Student: The target is the RNA-binding protein KhpA from unclassified Elusimicrobiota, or possibly one domain of it.

Target sequence: MKELVEYIVKSLVDNSKEVNISIDDSEIGKVIKIKVDDSDKGRIIGKQGKIIKAIRQVVAAAATKKNEKYRVEVLE

Starting minibinder: SSDEFLDELLELAIDQVEAGAAVEIIEDMFALFGEIYYKNNPEKYLEALENLKEEAKKSKNSAEYVKLIEEEIRKVLEEMEEANQ

Structure prediction before any mutation:
């Protein structure tokens, strides 16, 4: 999961070296935390949130295939 | 490699089509795939879309999926033609 999200995010941004993907485990599930350069946040969100919505759908599809649940957060 | 992740993204789209996912979910995936593949490899994306179209023809909602996929193929071809000027 982490490697897939890293691939997606690095493909979308200008500053790929600033990309950091981490996954935090909790009792209620896993949270994927996306860190990018501030100048690239708009690329990850997309117009009207279209891109981050699509990322969440891809993550949900991949998680269901593995019988897992993930949340996606873009860090400040 | 990038080809491994492109294949994984295609498989996820096929799985959604086979599950009868809403057309809007496939359309949202195309928004992301377009941003990824245009930057890297439009020819590979076109090949992936043709494969997805063949799987979509097996679906109960095949007409809606095929129309959406053919529209995306047209956009890719237009972008490739403009890049060759």
């Amino acid at each position: 999961m982490k490697e897939l999200v890293e691939y997606i995010v690095k493909s979308l941004v200008d500053n790929s070296k600033e990309v950091n993907i981490s996954i935090d485990d909790s009792e209620i599930g896993k949270v994927i935390k996306i860190k990018v350069d501030d100048s690239d946040k708009g690329r990850i969100i997309g117009k009207q949130g279209k891109i981050i919505k699509a990322i969440r759908q891809v993550v949900a599809a991949a998680a269901t295939k593995k019988n897992e649940k993930y949340r996606v957060e873009v860090l400040e | 490699s990038s080809d491994e992740f492109l294949d994984e993204l295609l498989e996820l789209a096929i799985d959604q089509v086979e599950a009868g996912a809403a057309v809007e979910i496939i359309e949202d995936m195309f928004a992301l795939f377009g941003e990824i593949y245009y930057k890297n490899n439009p020819e590979k994306y076109l090949e992936a879309l043709e494969n997805l179209k063949e799987e979509a023809k097996k679906s109960k909602n095949s007409a809606e999926y095929v129309k959406l996929i053919e529209e995306e193929i047209r956009k890719v071809l237009e972008e490739m033609e403009e890049a060759n000027q």

Tutor: All structures and binding effects discussed here are computed, and none is measured.

Student: The first round is I25V. The binder's Ile25, in helix 2, rests against the target's Gln57. What happens?

Tutor: The edit is predicted to be harmless. Valine still reaches Gln57, so a slightly shorter nonpolar side chain seems sufficient. The starting design remains the template, the best so far, on which each edit is made.

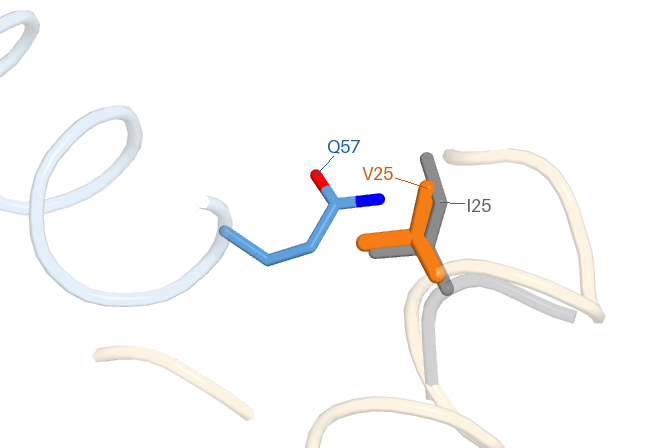
I25V beside the target's Gln57, with the old side chain in gray, the new one in orange and target residues in blue. The close-ups each come from a single predicted structure, whose polar contacts are dashed; the description keeps to bonds found in a majority of the models.

Student: What about D28A? Asp28, in helix 2, forms a salt bridge with the target's Lys53 and a hydrogen bond to Gln57.

Tutor: The modelled interface deteriorates. Alanine touches only the target's Ala54, and losing both polar links is the likely cost.

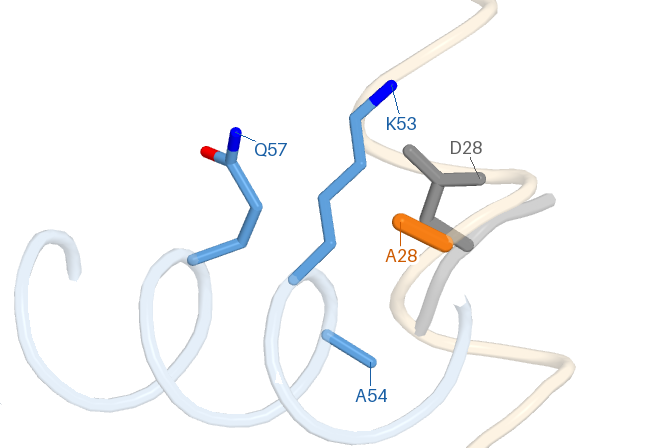
D28A with the target's Lys53, Ala54 and Gln57.

Student: Next door, Met29 lies against the target's Val58. How does M29V fare?

Tutor: It is predicted to diminish binding. Valine loses Val58 and only grazes the target's Ala54 and Gln57. Methionine's reach probably matters, and a side chain branched near the backbone also suits a helix less well.

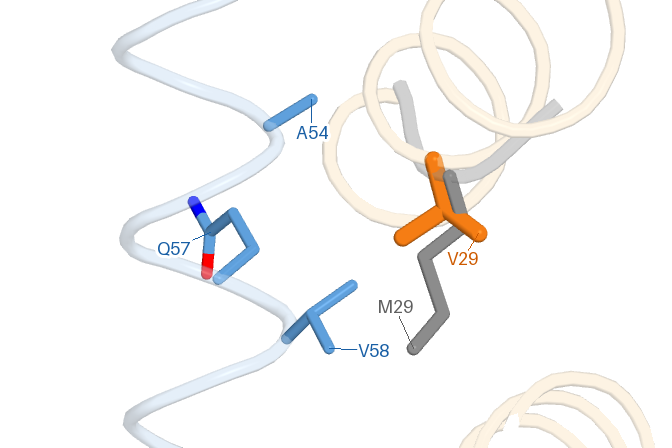
M29V with the target's Ala54, Gln57 and Val58.

Student: A63R is in the binder's helix 4, where Ala63 makes no lasting contact with the target. What does it do?

Tutor: The modelled interface improves, and this design becomes the template. Arginine makes no lasting contact either, so the contacts don't explain the gain. An effect on the binder's own fold or charge is possible, but that is a guess.

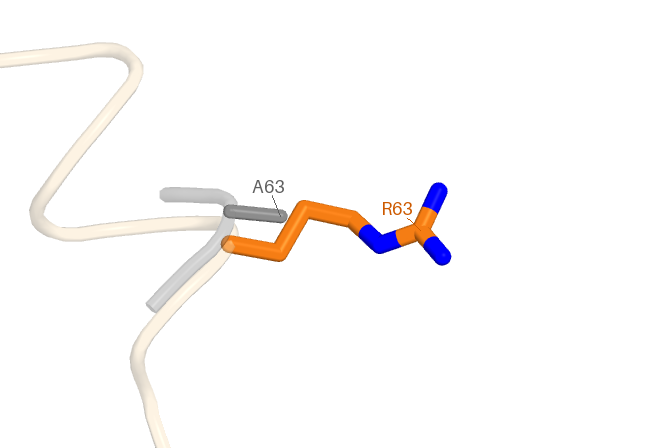
A63R, with no target residue near enough to be drawn.

Student: And D28P? In this template, Asp28 has its polar links to the target's Lys53 and Gln57 and also touches Ala54.

Tutor: This is predicted to be very harmful. Proline touches Lys53 and Ala54 but makes neither polar link, and a new contact between the binder's Leu9 and the target's Val58 doesn't compensate. Lacking a backbone NH, proline probably disturbs helix 2 as well.

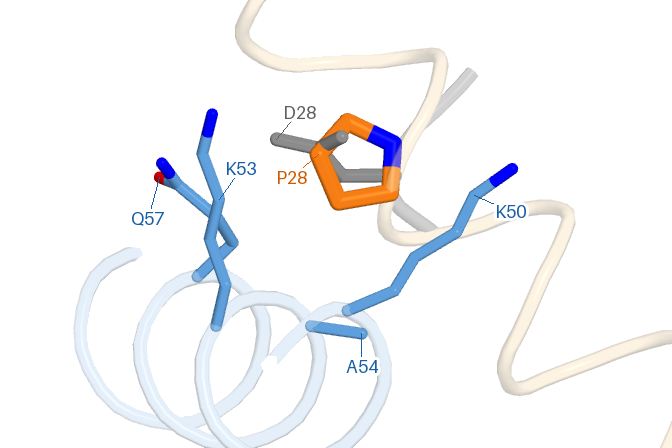
D28P with the target's Lys50, Lys53, Ala54 and Gln57.

Student: I25H puts histidine where isoleucine meets the target's Gln57. What is the result?

Tutor: Predicted binding weakens. Histidine still meets Gln57, but the binder's Asp28 loses touch with the target's Ala54. A flat, polar ring may fit here less well than isoleucine or valine.

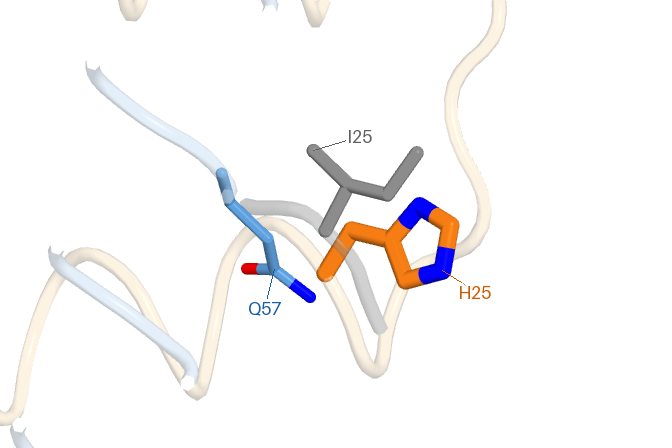
I25H beside the target's Gln57.

Student: Farther along helix 2, Ile36 sits against the target's Ile8 and Ser11. What follows from I36A?

Tutor: The modelled interface deteriorates sharply. Alanine loses Ile8 and only brushes Ser11. A lone methyl group likely leaves a gap over this largely nonpolar patch.

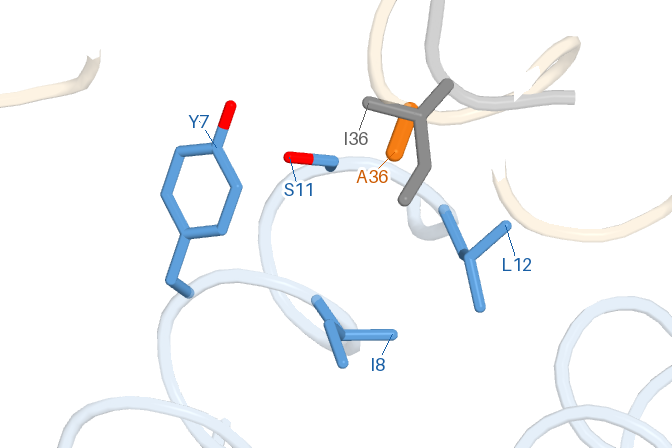
I36A with the target's Tyr7, Ile8, Ser11 and Leu12.

Student: In helix 1, Leu9 contacts the target's Leu4. How about L9A?

Tutor: It is predicted to diminish binding greatly. Alanine keeps no stable hold on the target. The binder's Phe5 gains the target's Ile8 but loses Glu3, and the binder's Ser2 leaves Tyr7. Leucine's bulk seems to help seat the whole start of helix 1.

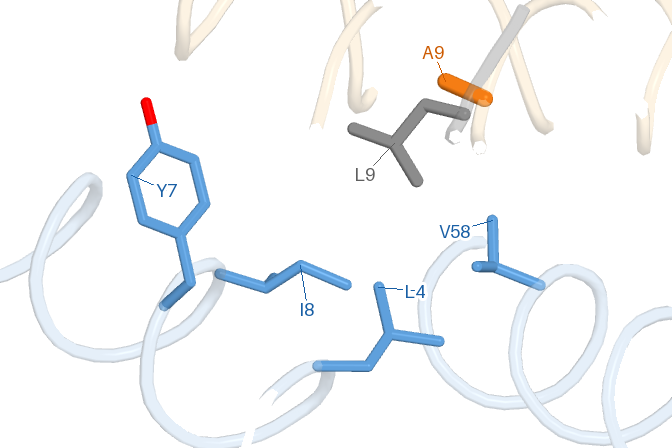
L9A with the target's Leu4, Tyr7, Ile8 and Val58.

Student: Does L9M change things, again replacing the leucine that touches the target's Leu4?

Tutor: The modelled interface holds about level, and the template stays. Methionine contacts the target's Tyr7 and Ile8 instead. Being nonpolar, flexible and close to leucine in size, it probably fills the space comparably.

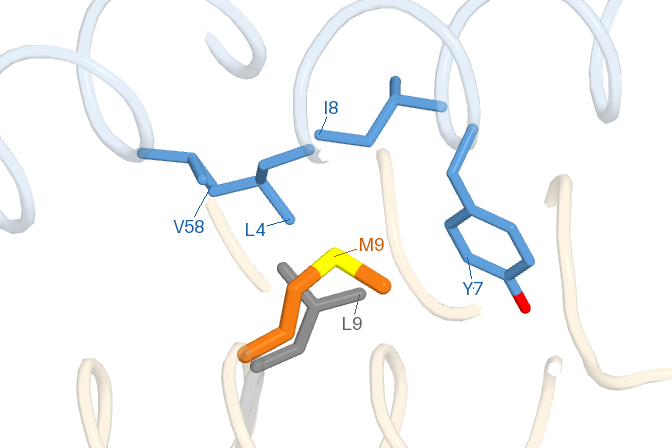
L9M with the target's Leu4, Tyr7, Ile8 and Val58.

Student: What does I25T do at the isoleucine facing the target's Gln57?

Tutor: It is predicted to be harmful. Threonine hardly reaches Gln57. It has nearly the shape of the tolerated valine, with a hydroxyl replacing a methyl, which suggests that nonpolar character counts here even though the partner is a glutamine.

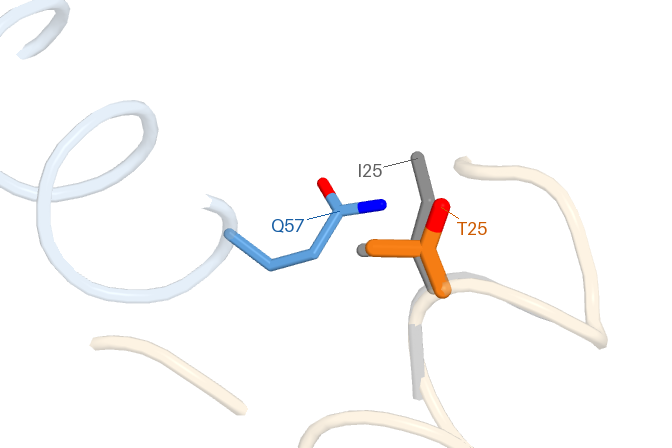
I25T beside the target's Gln57.

Student: Glu35, in helix 2, leans on the target's Leu12. What comes of E35F?

Tutor: The modelled interface deteriorates, although phenylalanine keeps Leu12 and adds the target's Ile51. The contacts don't account for this. Perhaps the position is partly exposed to water and better suited to a charged side chain.

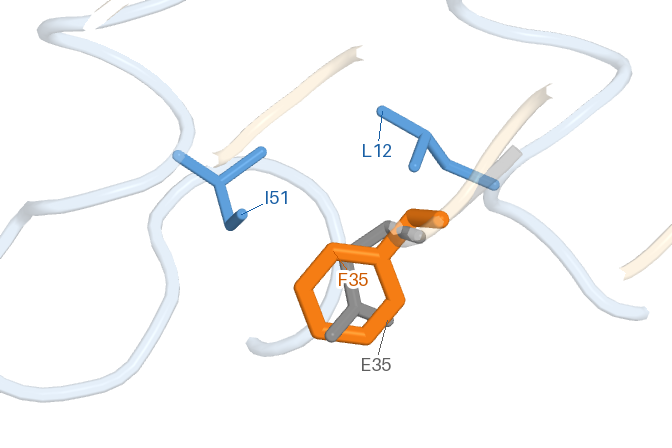
E35F with the target's Leu12 and Ile51.

Student: Phe5, in helix 1, lies across the target's Glu3, Leu4 and Tyr7. What about F5R?

Tutor: The edit is predicted to diminish binding. Arginine forms a salt bridge with Glu3 and keeps Tyr7, but gives up Leu4, while the binder's Ser2 loses Tyr7. The new charge pair apparently cannot replace the ring's nonpolar coverage.

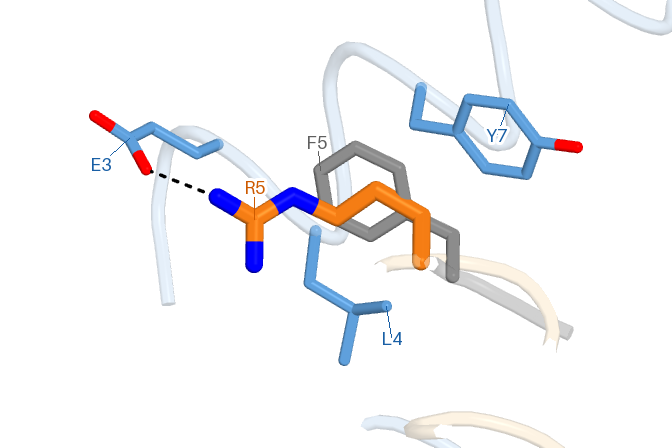
F5R with the target's Glu3, Leu4 and Tyr7.

Student: How does I36V turn out, at the isoleucine touching the target's Ile8 and Ser11?

Tutor: It is predicted to boost binding, and it joins A63R in the template. Valine keeps both partners and adds the target's Tyr7. The binder's Lys39 now meets Ser11, and its Asn40 lies against Tyr7 and hydrogen-bonds to it, although Leu9 loses the target's Leu4 and Asp28 loses Ala54. Valine may let this end of helix 2 settle closer while still covering the patch that alanine leaves bare.

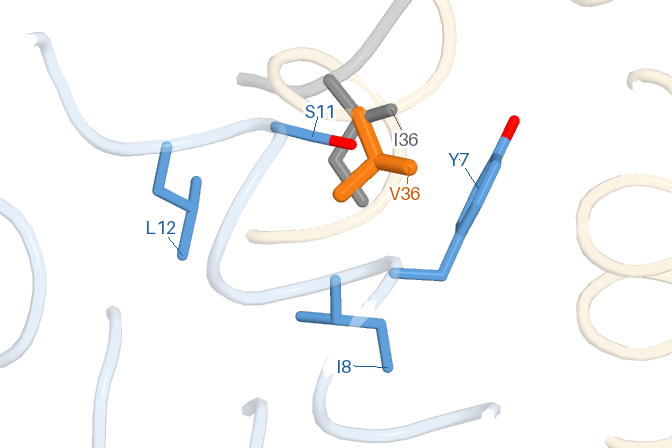
I36V with the target's Tyr7, Ile8, Ser11 and Leu12.

Student: Leu6, in helix 1, also rests on the target's Tyr7. What happens with L6W?

Tutor: The modelled interface deteriorates badly. Tryptophan scarcely touches Tyr7. The binder's Ser2 loses a backbone hydrogen bond to that tyrosine, Asn40 no longer lies against it, and Val36 loses the target's Ile8, though Leu9 regains Leu4. The large ring probably crowds the place where both helices gather around Tyr7.

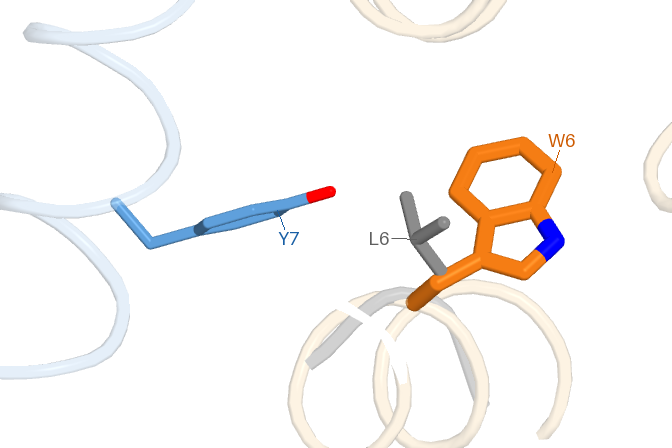
L6W beside the target's Tyr7.

Student: Leu32, in helix 2, nestles among the target's Ile8, Leu12, Ala54, Ile55 and Val58. What is the effect of L32I?

Tutor: It is predicted to be harmless, with no real gain, so leucine stays. Isoleucine keeps Ile8, Ala54 and Ile55, and trades Leu12 and Val58 for the target's Ile51. This pocket seems to accept a different shape of the same size and chemistry.

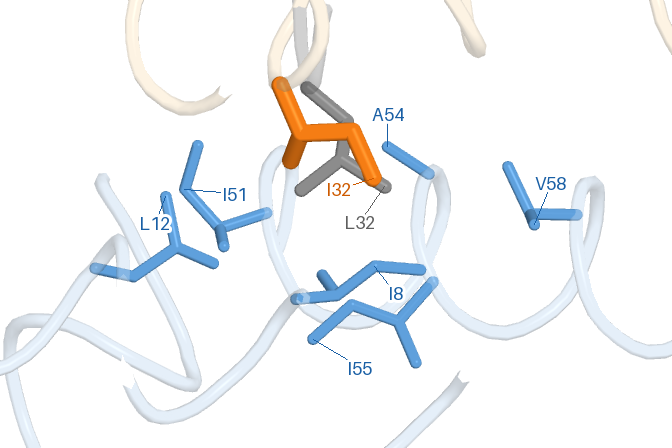
L32I with the target's Ile8, Leu12, Ile51, Ala54, Ile55 and Val58.

Student: And L32K, replacing that leucine in the same pocket?

Tutor: It is predicted to be very harmful. No reliable binding arrangement emerges, so new contacts can't be described. The likely trouble is burying a charge among nonpolar side chains, with nothing to replace the water it would shed.

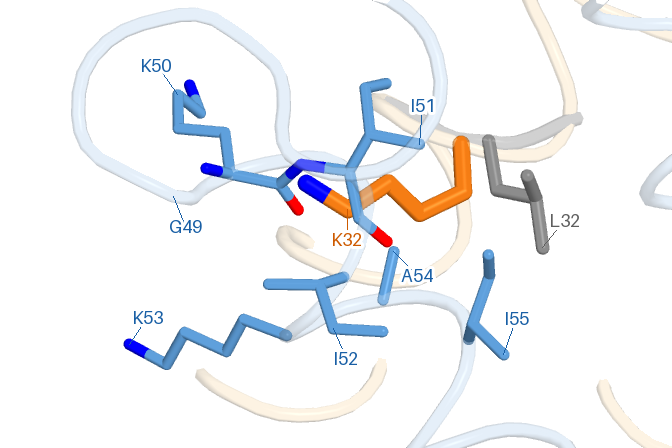
L32K laid onto the earlier design's pose, with the target's stretch from Gly49 to Ile55.

Student: In the current template, Leu9 touches the target's Ile8 and Val58. How does L9F fare?

Tutor: Predicted binding falls steeply. Phenylalanine contacts the target's Leu4, Tyr7 and Ile8, but not Val58. The binder's Ser2 loses its hydrogen bond to Tyr7, Leu6 loses Tyr7, and Val36 loses Ile8, while Asp28 regains the target's Ala54. Set beside alanine and methionine, this suggests a site for a medium side chain, where a rigid ring displaces its neighbors.

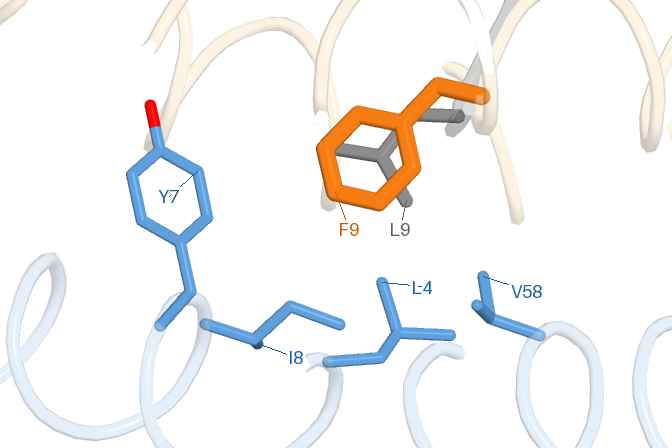
L9F with the target's Leu4, Tyr7, Ile8 and Val58.

Student: Which design is best overall?

Tutor: The one carrying A63R and I36V. Its modelled interface is far better than the starting design's and is predicted with confidence.

Final sequence: SSDEFLDELLELAIDQVEAGAAVEIIEDMFALFGEVYYKNNPEKYLEALENLKEEAKKSKNSREYVKLIEEEIRKVLEEMEEANQ

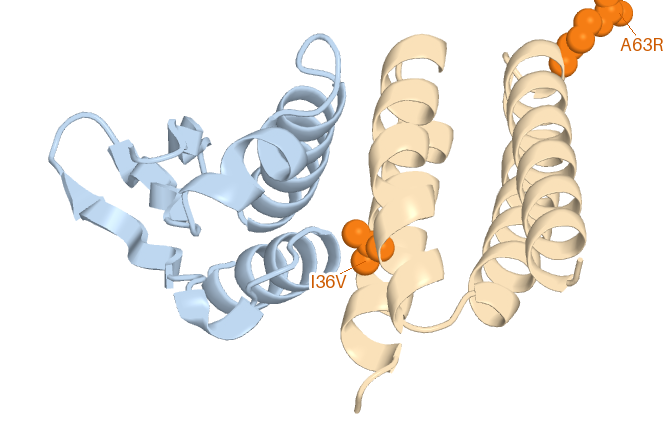
The whole final complex, with the target in pale blue, the binder in pale orange and the side chains that differ from the start as orange spheres.

Student: What does this target want from a binder?

Tutor: The predictions favor covering its nonpolar helical surface with side chains of well-matched size. At the center, binder position 32 needs leucine or isoleucine near the target's Ile8, Ala54 and Ile55. Position 9 takes leucine or methionine, and position 36 does best with valine among the residues tried. The binder's Phe5 and Leu6 cover the target's Tyr7, Met29 reaches Val58, and position 25 prefers isoleucine or valine against Gln57.

Around that core, the predictions favor keeping the binder's Asp28 paired with the target's Lys53 and Gln57, and Glu35 rather than phenylalanine. Arg63 is favored for unclear reasons. The final model also has salt bridges from the binder's Glu11 and Asp15 to the target's Lys65, and hydrogen bonds from Asn40 to Tyr7 and Ser11, though no edit tests those binder residues.

The predictions argue against alanine at binder positions 9 or 36, bulky rings at 6 or 9, positive charge at 5 or 32, polar residues at 25, valine at 29, and alanine or especially proline at 28. An added contact or salt bridge is not enough if it costs the fit around it.